Antibody Fv variants against a TrfB domain protein

The Fv covered a largely helical surface of its target, a bacterial TrfB transcriptional repressor protein domain-containing protein. That surface mixed charged and nonpolar side chains and was bordered by loop residues. All structures and outcomes were computed rather than measured, so every effect on binding is a prediction.

Target sequence: MTAEQYDALVKLMRGSPDSAGNLAARRVLVDGVSKAEAGRETGASRSTVHLTVKRYIEGYELMKKVFSS

Starting design: VH: EVQLVQSGAEVKKPGASVKVSCKASGYTFTDYYMHWVRQAPGQGLEWIGYIDPDDGDTTYARKFQGRVTMTADTSTSTVYMELSSLRSEDTAVYYCARTVVRTPGDLAYWGQGTLVTVSS VL: DVQVTQSPSSLSASVGDRVTITCRSSQSSSSLKAFDDTSWYLHKPGKAPQLLIYEDSNRASGVPDRFSGSGSGTDFTLTISSLQPEDFATYYCQQFLGGILTFGQGTKVEIK

The predicted pose of the binder on its target:
């Protein structure tokens, strides 16, 4: 996932881009950092990192599905 | 370093069930999705589904919906795939495979395969 | 549901040849080109499949430079710039879309 794709997903899904969860999920999905390391970098809990990452994976996959011809 | 070790070959009769295990090592088990893929003799690769070991969430191919159950045991770093109502067409080598990245969809590390034979 | 078709089904080639395999999906994401998620695998009898390319053009760890992936929309290509003896195998493309993983039917690359 590119940074531009991730940032667009956050905006479209009305996420809070400056939240610890969103900062951590960005590190995971854009930069390939582990969930544990992203949590340490941001202070987000392990469950918050997981749920936020999953939220944007699911959003990404839904967008791919509905915009395919 | 990353290893996926599957359970041994199975011989089953039609109508039975089989449960194949996949033990992961060399990485954080809950960080990556686990897929199951099979190959029947003379056929191509066929996707069965995947599990997120972090929360147990599963997605199954439509063909297997209702016959397959995947579970994960985080205490043993092991994923299970159970296929029920077996038919001769289910004879195949079954693979577990882990994703490259934390998103689903790319299968970097594969288990050694488990032969399941369904015959009368 | 996405159908994925590979071309050719088989080919014969010599060591040193340039080999091209195409993968076509029944669904296009041309308006969402940045969401294309095509992977390529090498498979030899008695061995587990090996990932070559993921997310269209990224080489997996340890995969030689002679393997490259490209394409967009419905059409994707694996290229082997100079075929080596260890490259004779069956190749599969794979697409991941909407939580569904779909393999192509395979392309067998045989020694001439």
């Amino acid at each position: 996932m590119t940074a531009e794709q991730y940032d667009a997903l956050v905006k479209l899904m009305r996420g809070s881009p400056d939240s610890a969860g969103n900062l951590a999920a960005r590190r995971v999905l854009v930069d390939g950092v582990s969930k544990a390391e992203a949590g340490r970098e941001t202070g987000a809990s392990r469950s918050t990192v997981h749920l936020t990452v999953k939220r944007y994976i699911e959003g990404y996959e839904l967008m791919k599905k509905v915009f395919s011809s | 370093e990353v290893q996926l070790v599957q359970s041994g070959a199975e011989v089953k009769k039609p109508g039975a069930s089989v449960k194949v295990s996949c033990k992961a090592s060399g990485y954080t088990f809950t960080d990556y999705y686990m897929h199951w893929v099979r190959q029947a003799p003379g056929q191509g690769l066929e996707w069965i589904g995947y599990i997120d070991p972090d929360d147990g969430d599963t997605t199954y191919a439509r063909k297997f919906q209702g016959r397959v159950t995947m579970t994960a045991d985080t205490s043993t770093s092991t994923v299970y795939m159970e296929l029920s109502s077996l038919r001769s067409e289910d004879t195949a080598v079954y693979y577990c495979a882990r994703t490259v990245v934390r998103t689903p969809g790319d299968l970097a590390y594969w288990g050694q395969g488990t032969l399941v034979t369904v015959s009368s | 549901d996405v159908q994925v078709t590979q071309s050719p089904s088989s080919l014969s080639a010599s060591v040193g040849d340039r080999v091209t395999i195409t993968c076509r999906s029944s669904q296009s994401s041309s308006s969402l080109k940045a969401f294309d998620d095509t992977s390529w695998y090498l498979h030899k009898p008695g061995k587990a499949p090996q990932l070559l390319i993921y997310e269209d053009s990224n080489r997996a760890s340890g995969v030689p430079d002679r393997f490259s992936g490209s394409g967009s929309g419905t059409d994707f290509t694996l290229t082997i710039s100079s075929l080596q003896p260890e490259d004779f195998a069956t190749y599969y493309c794979q697409q991941f879309l909407g939580g569904i993983l779909t393999f192509g039917q395979g392309t067998k690359v045989e020694i001439k």

Binder residues carry H: for the heavy chain or L: for the light chain, and target residues have no prefix. Numbering runs sequentially along each chain. At the start, CDR-H1 and CDR-H2 faced the region around Arg46, His50 and Lys54, CDR-H3 reached Val28, Gly32 and Ile57, and the light chain covered Gln5 and the stretch from Tyr60 to Ser68. Each candidate was a single mutation of the working design, the best design up to that point.

1. With H:Asp54 to Thr, the predicted hold on the target was neither firmer nor looser than the working design's. The CDR-H2 aspartate had formed salt bridges with Lys35 and Arg46, and had both hydrogen-bonded to and rested against His50. Threonine kept only the packing, suggesting that the charge was dispensable here. The aspartate stayed.

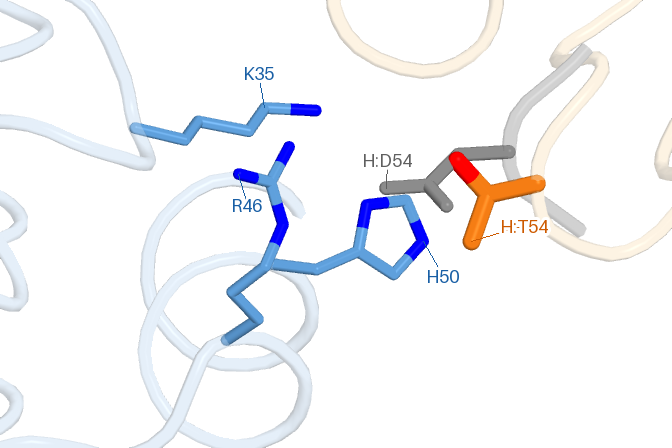
H:Asp54 to Thr, with the old side chain in gray, the new one in orange, and target residues Lys35, Arg46 and His50 in blue. Only one of the repeated predictions is pictured each time, with dashes for its possible hydrogen bonds; the discussion ignores those that don't recur across predictions.

2. H:Asp52 to Thr gave a worse predicted binder and was dropped. This CDR-H2 aspartate had paired with Lys54, a salt bridge that neutral threonine cannot make. That loss was a plausible cause, although the candidate could not be placed reliably on the target.

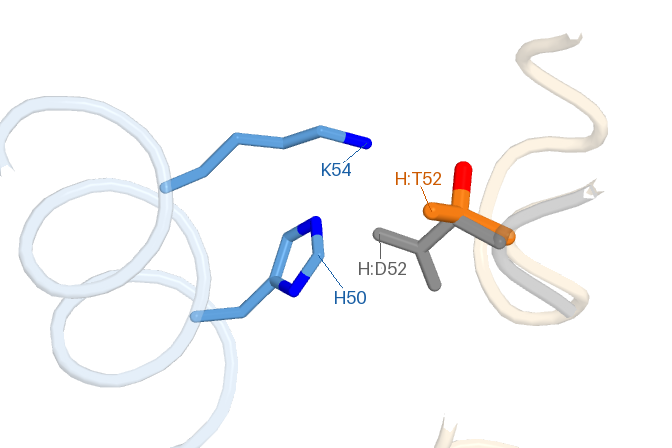
H:Asp52 to Thr near His50 and Lys54, with the candidate overlaid on the earlier pose.

3. For modeled binding, H:Asp55 to Gln was detrimental. The aspartate, also in CDR-H2, had made a hydrogen bond to His50 and a salt bridge to Lys54. Glutamine is longer and uncharged, which may have suited this basic patch less well, but its pose was uncertain. Aspartate was retained.

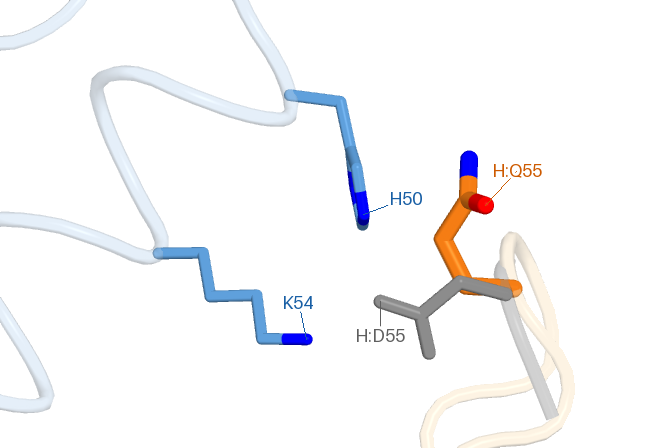
H:Asp55 to Gln beside His50 and Lys54.

4. Following L:Gly99 to Tyr, the complex was predicted to be less stable. The CDR-L3 glycine had only grazed Glu61. A large ring might have crowded the helix or altered the loop's shape, though no dependable structure was available to confirm either. The mutation was set aside.

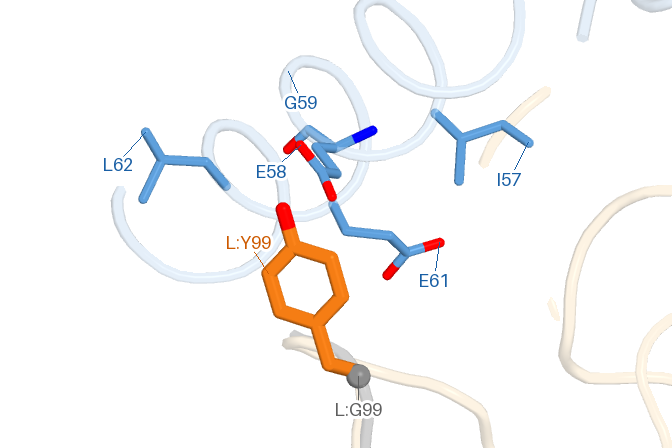
L:Gly99 to Tyr, superimposed on the earlier pose, near Ile57, Glu58, Glu61 and Leu62.

5. H:Asp31 to Arg loosened the computed hold relative to the working design and was not kept. In CDR-H1, the aspartate had lightly touched Ser34, Lys35 and Arg46. Arginine may have been too bulky or repelled by the two basic residues, but where it settled remained unclear.

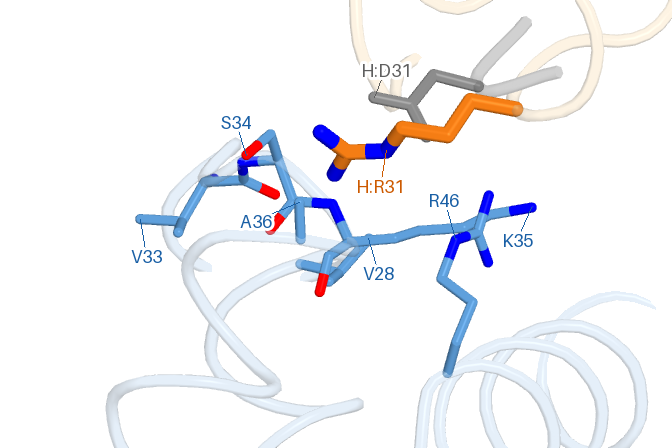
H:Asp31 to Arg, overlaid on the earlier pose, near Ser34, Lys35 and Arg46.

6. L:Ser29 to Tyr brought essentially no change in predicted binding. Both side chains merely brushed Ser68 from CDR-L1, so the ring apparently found no additional surface to cover. The working design kept its serine.

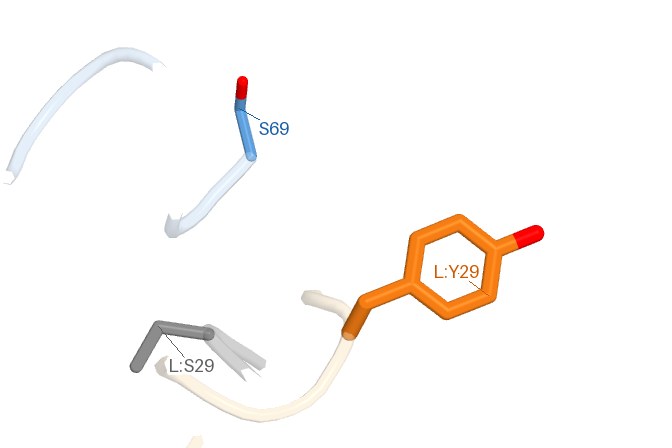
L:Ser29 to Tyr near Ser69, with the earlier binder overlaid on the new pose.

7. H:Thr103 to Met was strongly beneficial for predicted binding. From CDR-H3, threonine had packed against Ile57 alone, whereas methionine reached Met1, Leu29, Ile57 and Tyr60. Its long, flexible side chain probably filled a hydrophobic patch that the short, polar threonine could not. L:Ser30 also gained a hydrogen bond to the Phe67 backbone. This candidate became the working design.

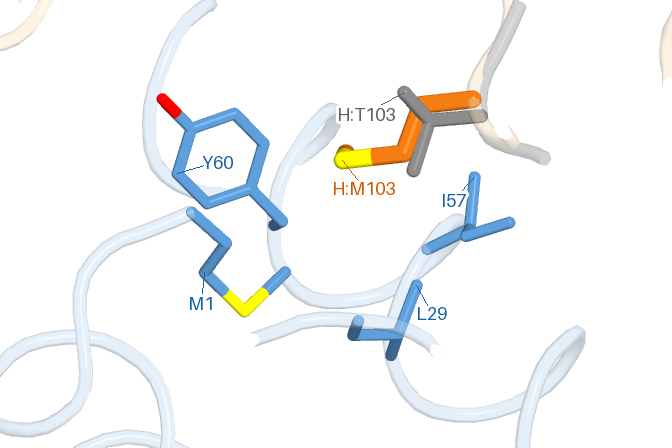
H:Thr103 to Met among Met1, Leu29, Ile57 and Tyr60.

8. After H:Met103 to Leu, the modeled complex was far less stable. Leucine still met Met1, Leu29 and Ile57 but missed Tyr60, and L:Phe35 lost its packing against Phe67. Hydrophobicity alone therefore seemed insufficient, with methionine's unbranched reach the likely advantage. Methionine stayed.

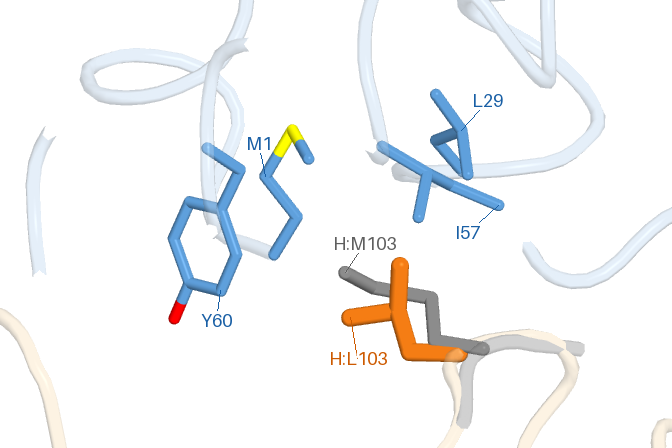
H:Met103 to Leu among Met1, Leu29, Ile57 and Tyr60.

9. Judged against the working design, the L:Gly98 to Arg candidate had a much looser predicted hold. The CDR-L3 glycine had made only glancing contact with Glu61 and Lys65. Arginine lay against Lys65, bringing like charges together, and the bond from L:Ser30 to the Phe67 backbone disappeared. Repulsion or loop strain could have been responsible, and glycine was retained.

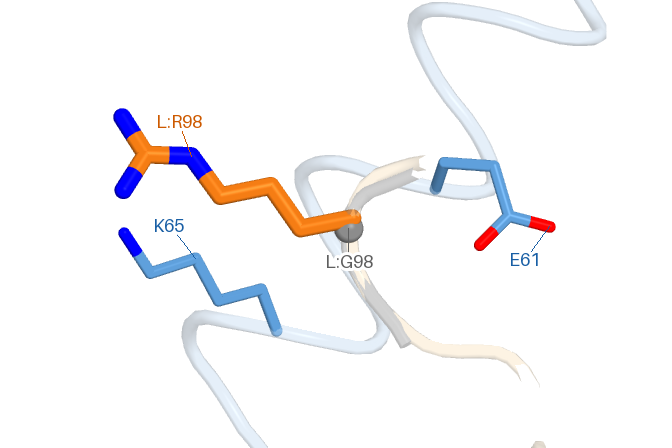
L:Gly98 to Arg beside Glu61 and Lys65.

10. L:Ala34 to Phe produced a better predicted binder and was carried forward. The CDR-L1 alanine had scarcely reached Gln5. Phenylalanine packed along Glu4, Gln5 and Ala8, with its backbone hydrogen-bonded to Gln5, so the gain plausibly came from covering more of this helix. Nearby, L:Gln27 gained a hydrogen bond to Ser68, L:Ser29 packed against Lys64, and the L:Asp36 backbone bonded to Tyr60, while L:Ser30 and L:Phe35 lost contacts with Phe67.

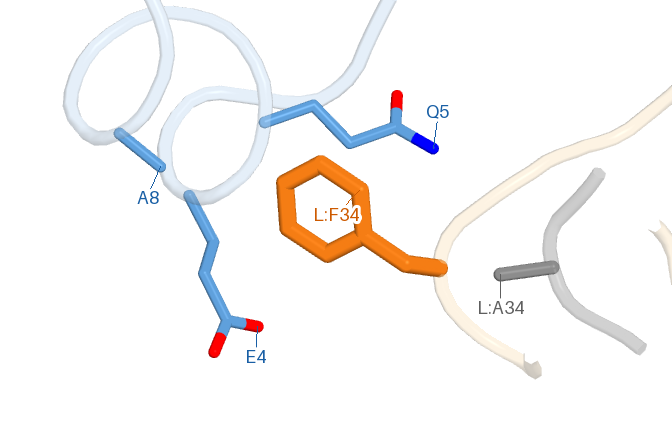
L:Ala34 to Phe alongside Glu4, Gln5 and Ala8.

11. For computed binding, L:Ser28 to Arg was detrimental, and it was dropped. Either residue only skimmed Ser68 and Ser69. However, the contacts just gained by L:Gln27, L:Ser29 and L:Asp36 were lost, which pointed to an indirect effect on how CDR-L1 sat.

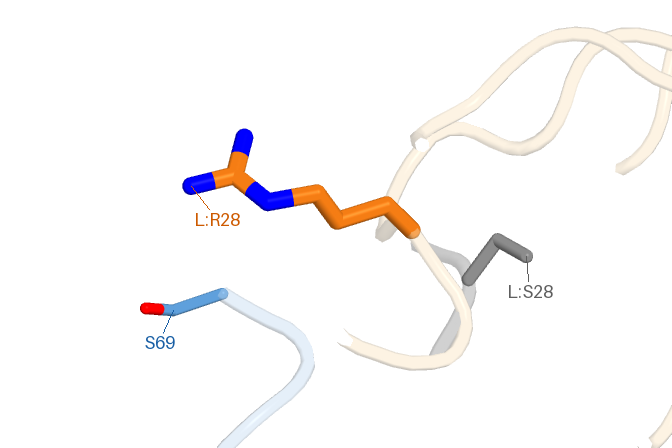
L:Ser28 to Arg near Ser69.

12. Following H:Asp52 to Glu, the predicted complex was much less stable. The salt bridge with Lys54 survived and L:Phe35 regained Phe67, but H:Arg102 no longer packed against Val33 and Ser34, nor H:Met103 against Leu29. Accommodating the longer acid may have shifted the heavy chain. Taken with the threonine result, this suggested that both length and charge mattered. Aspartate stayed.

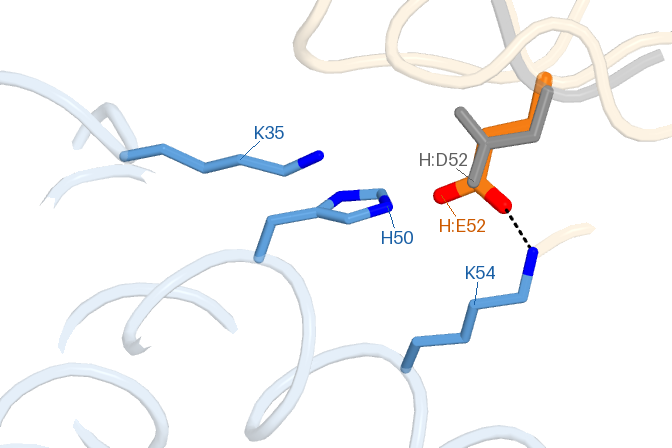
H:Asp52 to Glu with Lys35, His50 and Lys54.

13. H:Asp54 to Ala left the modeled hold far looser than the working design's and was rejected. Alanine gave up the salt bridges to Lys35 and Arg46 and the hydrogen bond to His50, keeping only faint contact with Lys35 and His50. L:Ser29 also came off Lys64. Since threonine had been tolerated without those polar bonds, albeit in an earlier design, packing against His50 looked like the important difference.

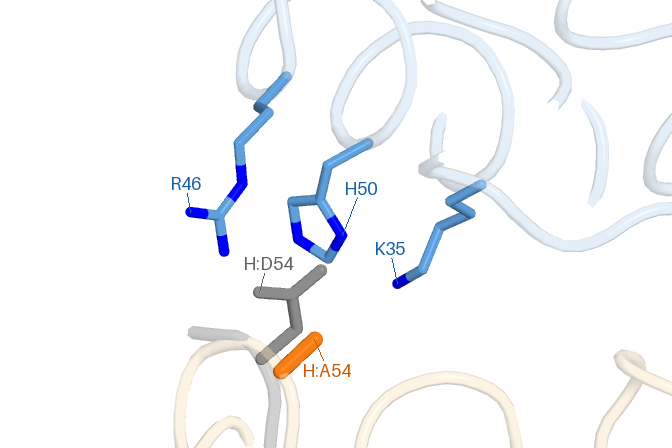
H:Asp54 to Ala with Lys35, Arg46 and His50.

14. L:Phe35 to Glu made a far worse predicted binder. The CDR-L1 ring had lain against Tyr60, Met63 and Lys64, whereas glutamate found no lasting contact. L:Phe34 shifted onto Tyr60 and Met63, losing Ala8 and its hydrogen bond to Gln5. The L:Lys33 backbone bonded to Gln5 instead, and L:Gln27 lost its bond to Ser68. A carboxylate was probably a poor match for this largely nonpolar surface, and phenylalanine was kept.

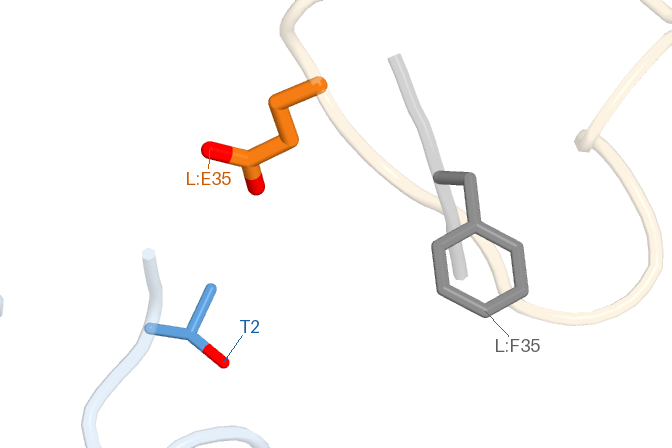
L:Phe35 to Glu with Thr2, the earlier binder superimposed on the new pose.

15. H:Val101 to Thr was beneficial for predicted binding and entered the working design. Neither residue made steady contact with the target from this CDR-H3 position. Elsewhere, L:Phe34 gained packing against Tyr60, L:Phe35 regained Phe67, and L:Asp36 added a hydrogen bond to Tyr60. Meanwhile, H:Arg102 lost its packing against Val33 and Ser34, and H:Met103 lost Leu29. These mixed changes did not clearly explain the gain, which was presumably indirect.

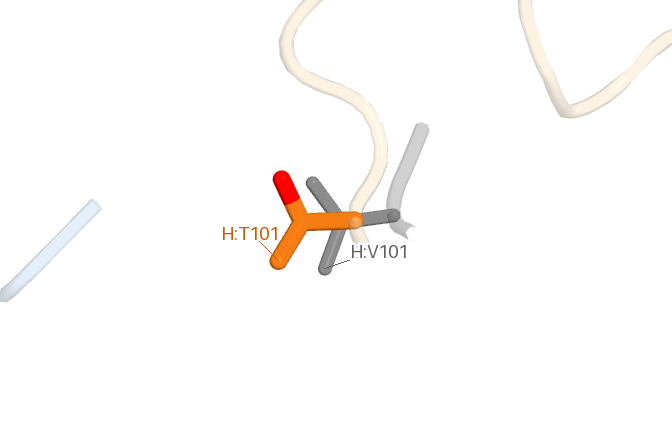
H:Val101 to Thr, with no target residue close enough to be drawn.

16. After H:Asp31 to Leu, the computed complex was far less stable. Aspartate had by now been resting against Ser34, and leucine extended that packing to Lys35. Yet hydrogen bonds were lost between the H:Thr30 backbone and Lys35, and between H:Arg102 and the Val33 backbone. As with arginine, a bulkier residue without the negative charge seemed ill suited to this polar, basic edge. The mutation was discarded.

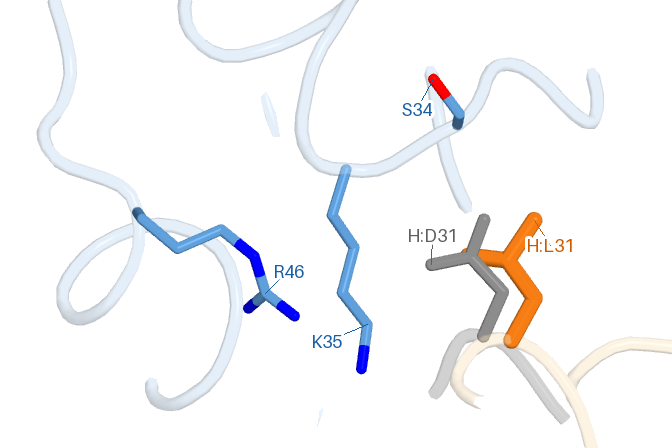
H:Asp31 to Leu beside Ser34, Lys35 and Arg46.

17. With H:Arg102 to His, the predicted hold was about as firm as the working design's. Histidine preserved the CDR-H3 arginine's packing against Val28 and its hydrogen bonds to the Gly32 and Val33 backbone, and also lay against Gly32. That similarity may explain the tolerance, although L:Phe34 lost its packing against Tyr60 and L:Asp36 lost hydrogen bonds to Tyr60 and Lys64. Arginine remained.

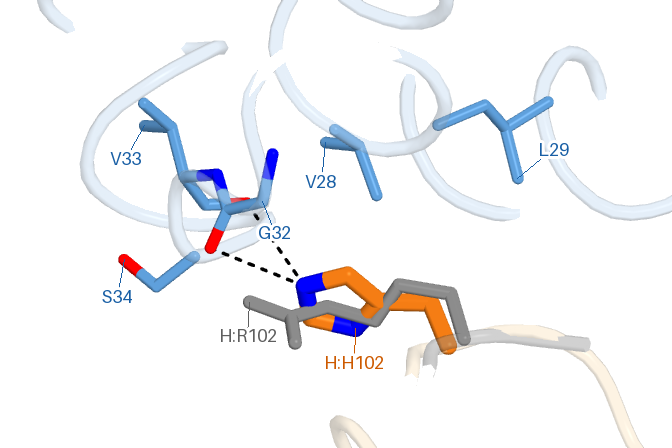
H:Arg102 to His near Val28, Gly32 and Val33.

The best design overall combined H:Thr103 to Met, L:Ala34 to Phe and H:Val101 to Thr. It was predicted to bind far better than the starting design, and its interface was modeled with confidence.

Final design: VH: EVQLVQSGAEVKKPGASVKVSCKASGYTFTDYYMHWVRQAPGQGLEWIGYIDPDDGDTTYARKFQGRVTMTADTSTSTVYMELSSLRSEDTAVYYCARTVTRMPGDLAYWGQGTLVTVSS VL: DVQVTQSPSSLSASVGDRVTITCRSSQSSSSLKFFDDTSWYLHKPGKAPQLLIYEDSNRASGVPDRFSGSGSGTDFTLTISSLQPEDFATYYCQQFLGGILTFGQGTKVEIK

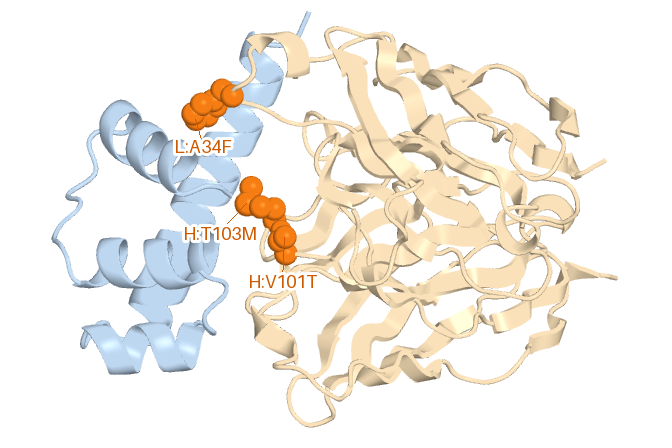
The whole final complex, with the target in pale blue, the binder in pale orange, and side chains that differ from the start as orange spheres.

On this target, the predictions favored nonpolar side chains with enough reach to cover the helical surface. Methionine at H:103, against Met1, Ile57 and Tyr60, gave the largest gain. Phenylalanine suited both L:34, against Gln5, Ala8 and Tyr60, and L:35, against Tyr60, Met63, Lys64 and Phe67. Threonine was preferred to valine at H:101, for no reason evident in direct contacts.

Around the basic patch, the predictions favored short acids, with aspartates at H:52 and H:55 facing Lys54 and another at H:31 beside Ser34. H:54 appeared to need a side chain able to pack against His50, either aspartate or threonine. At H:102, arginine or histidine could donate hydrogen bonds to the backbone of Gly32 and Val33.

The models argued against lengthening or neutralizing H:Asp52, trimming H:54 to alanine, and placing glutamine at H:55, leucine at H:103 or glutamate at L:35. They also disfavored leucine or arginine at H:31, arginine at L:28, and bulky replacements for L:Gly98 and L:Gly99.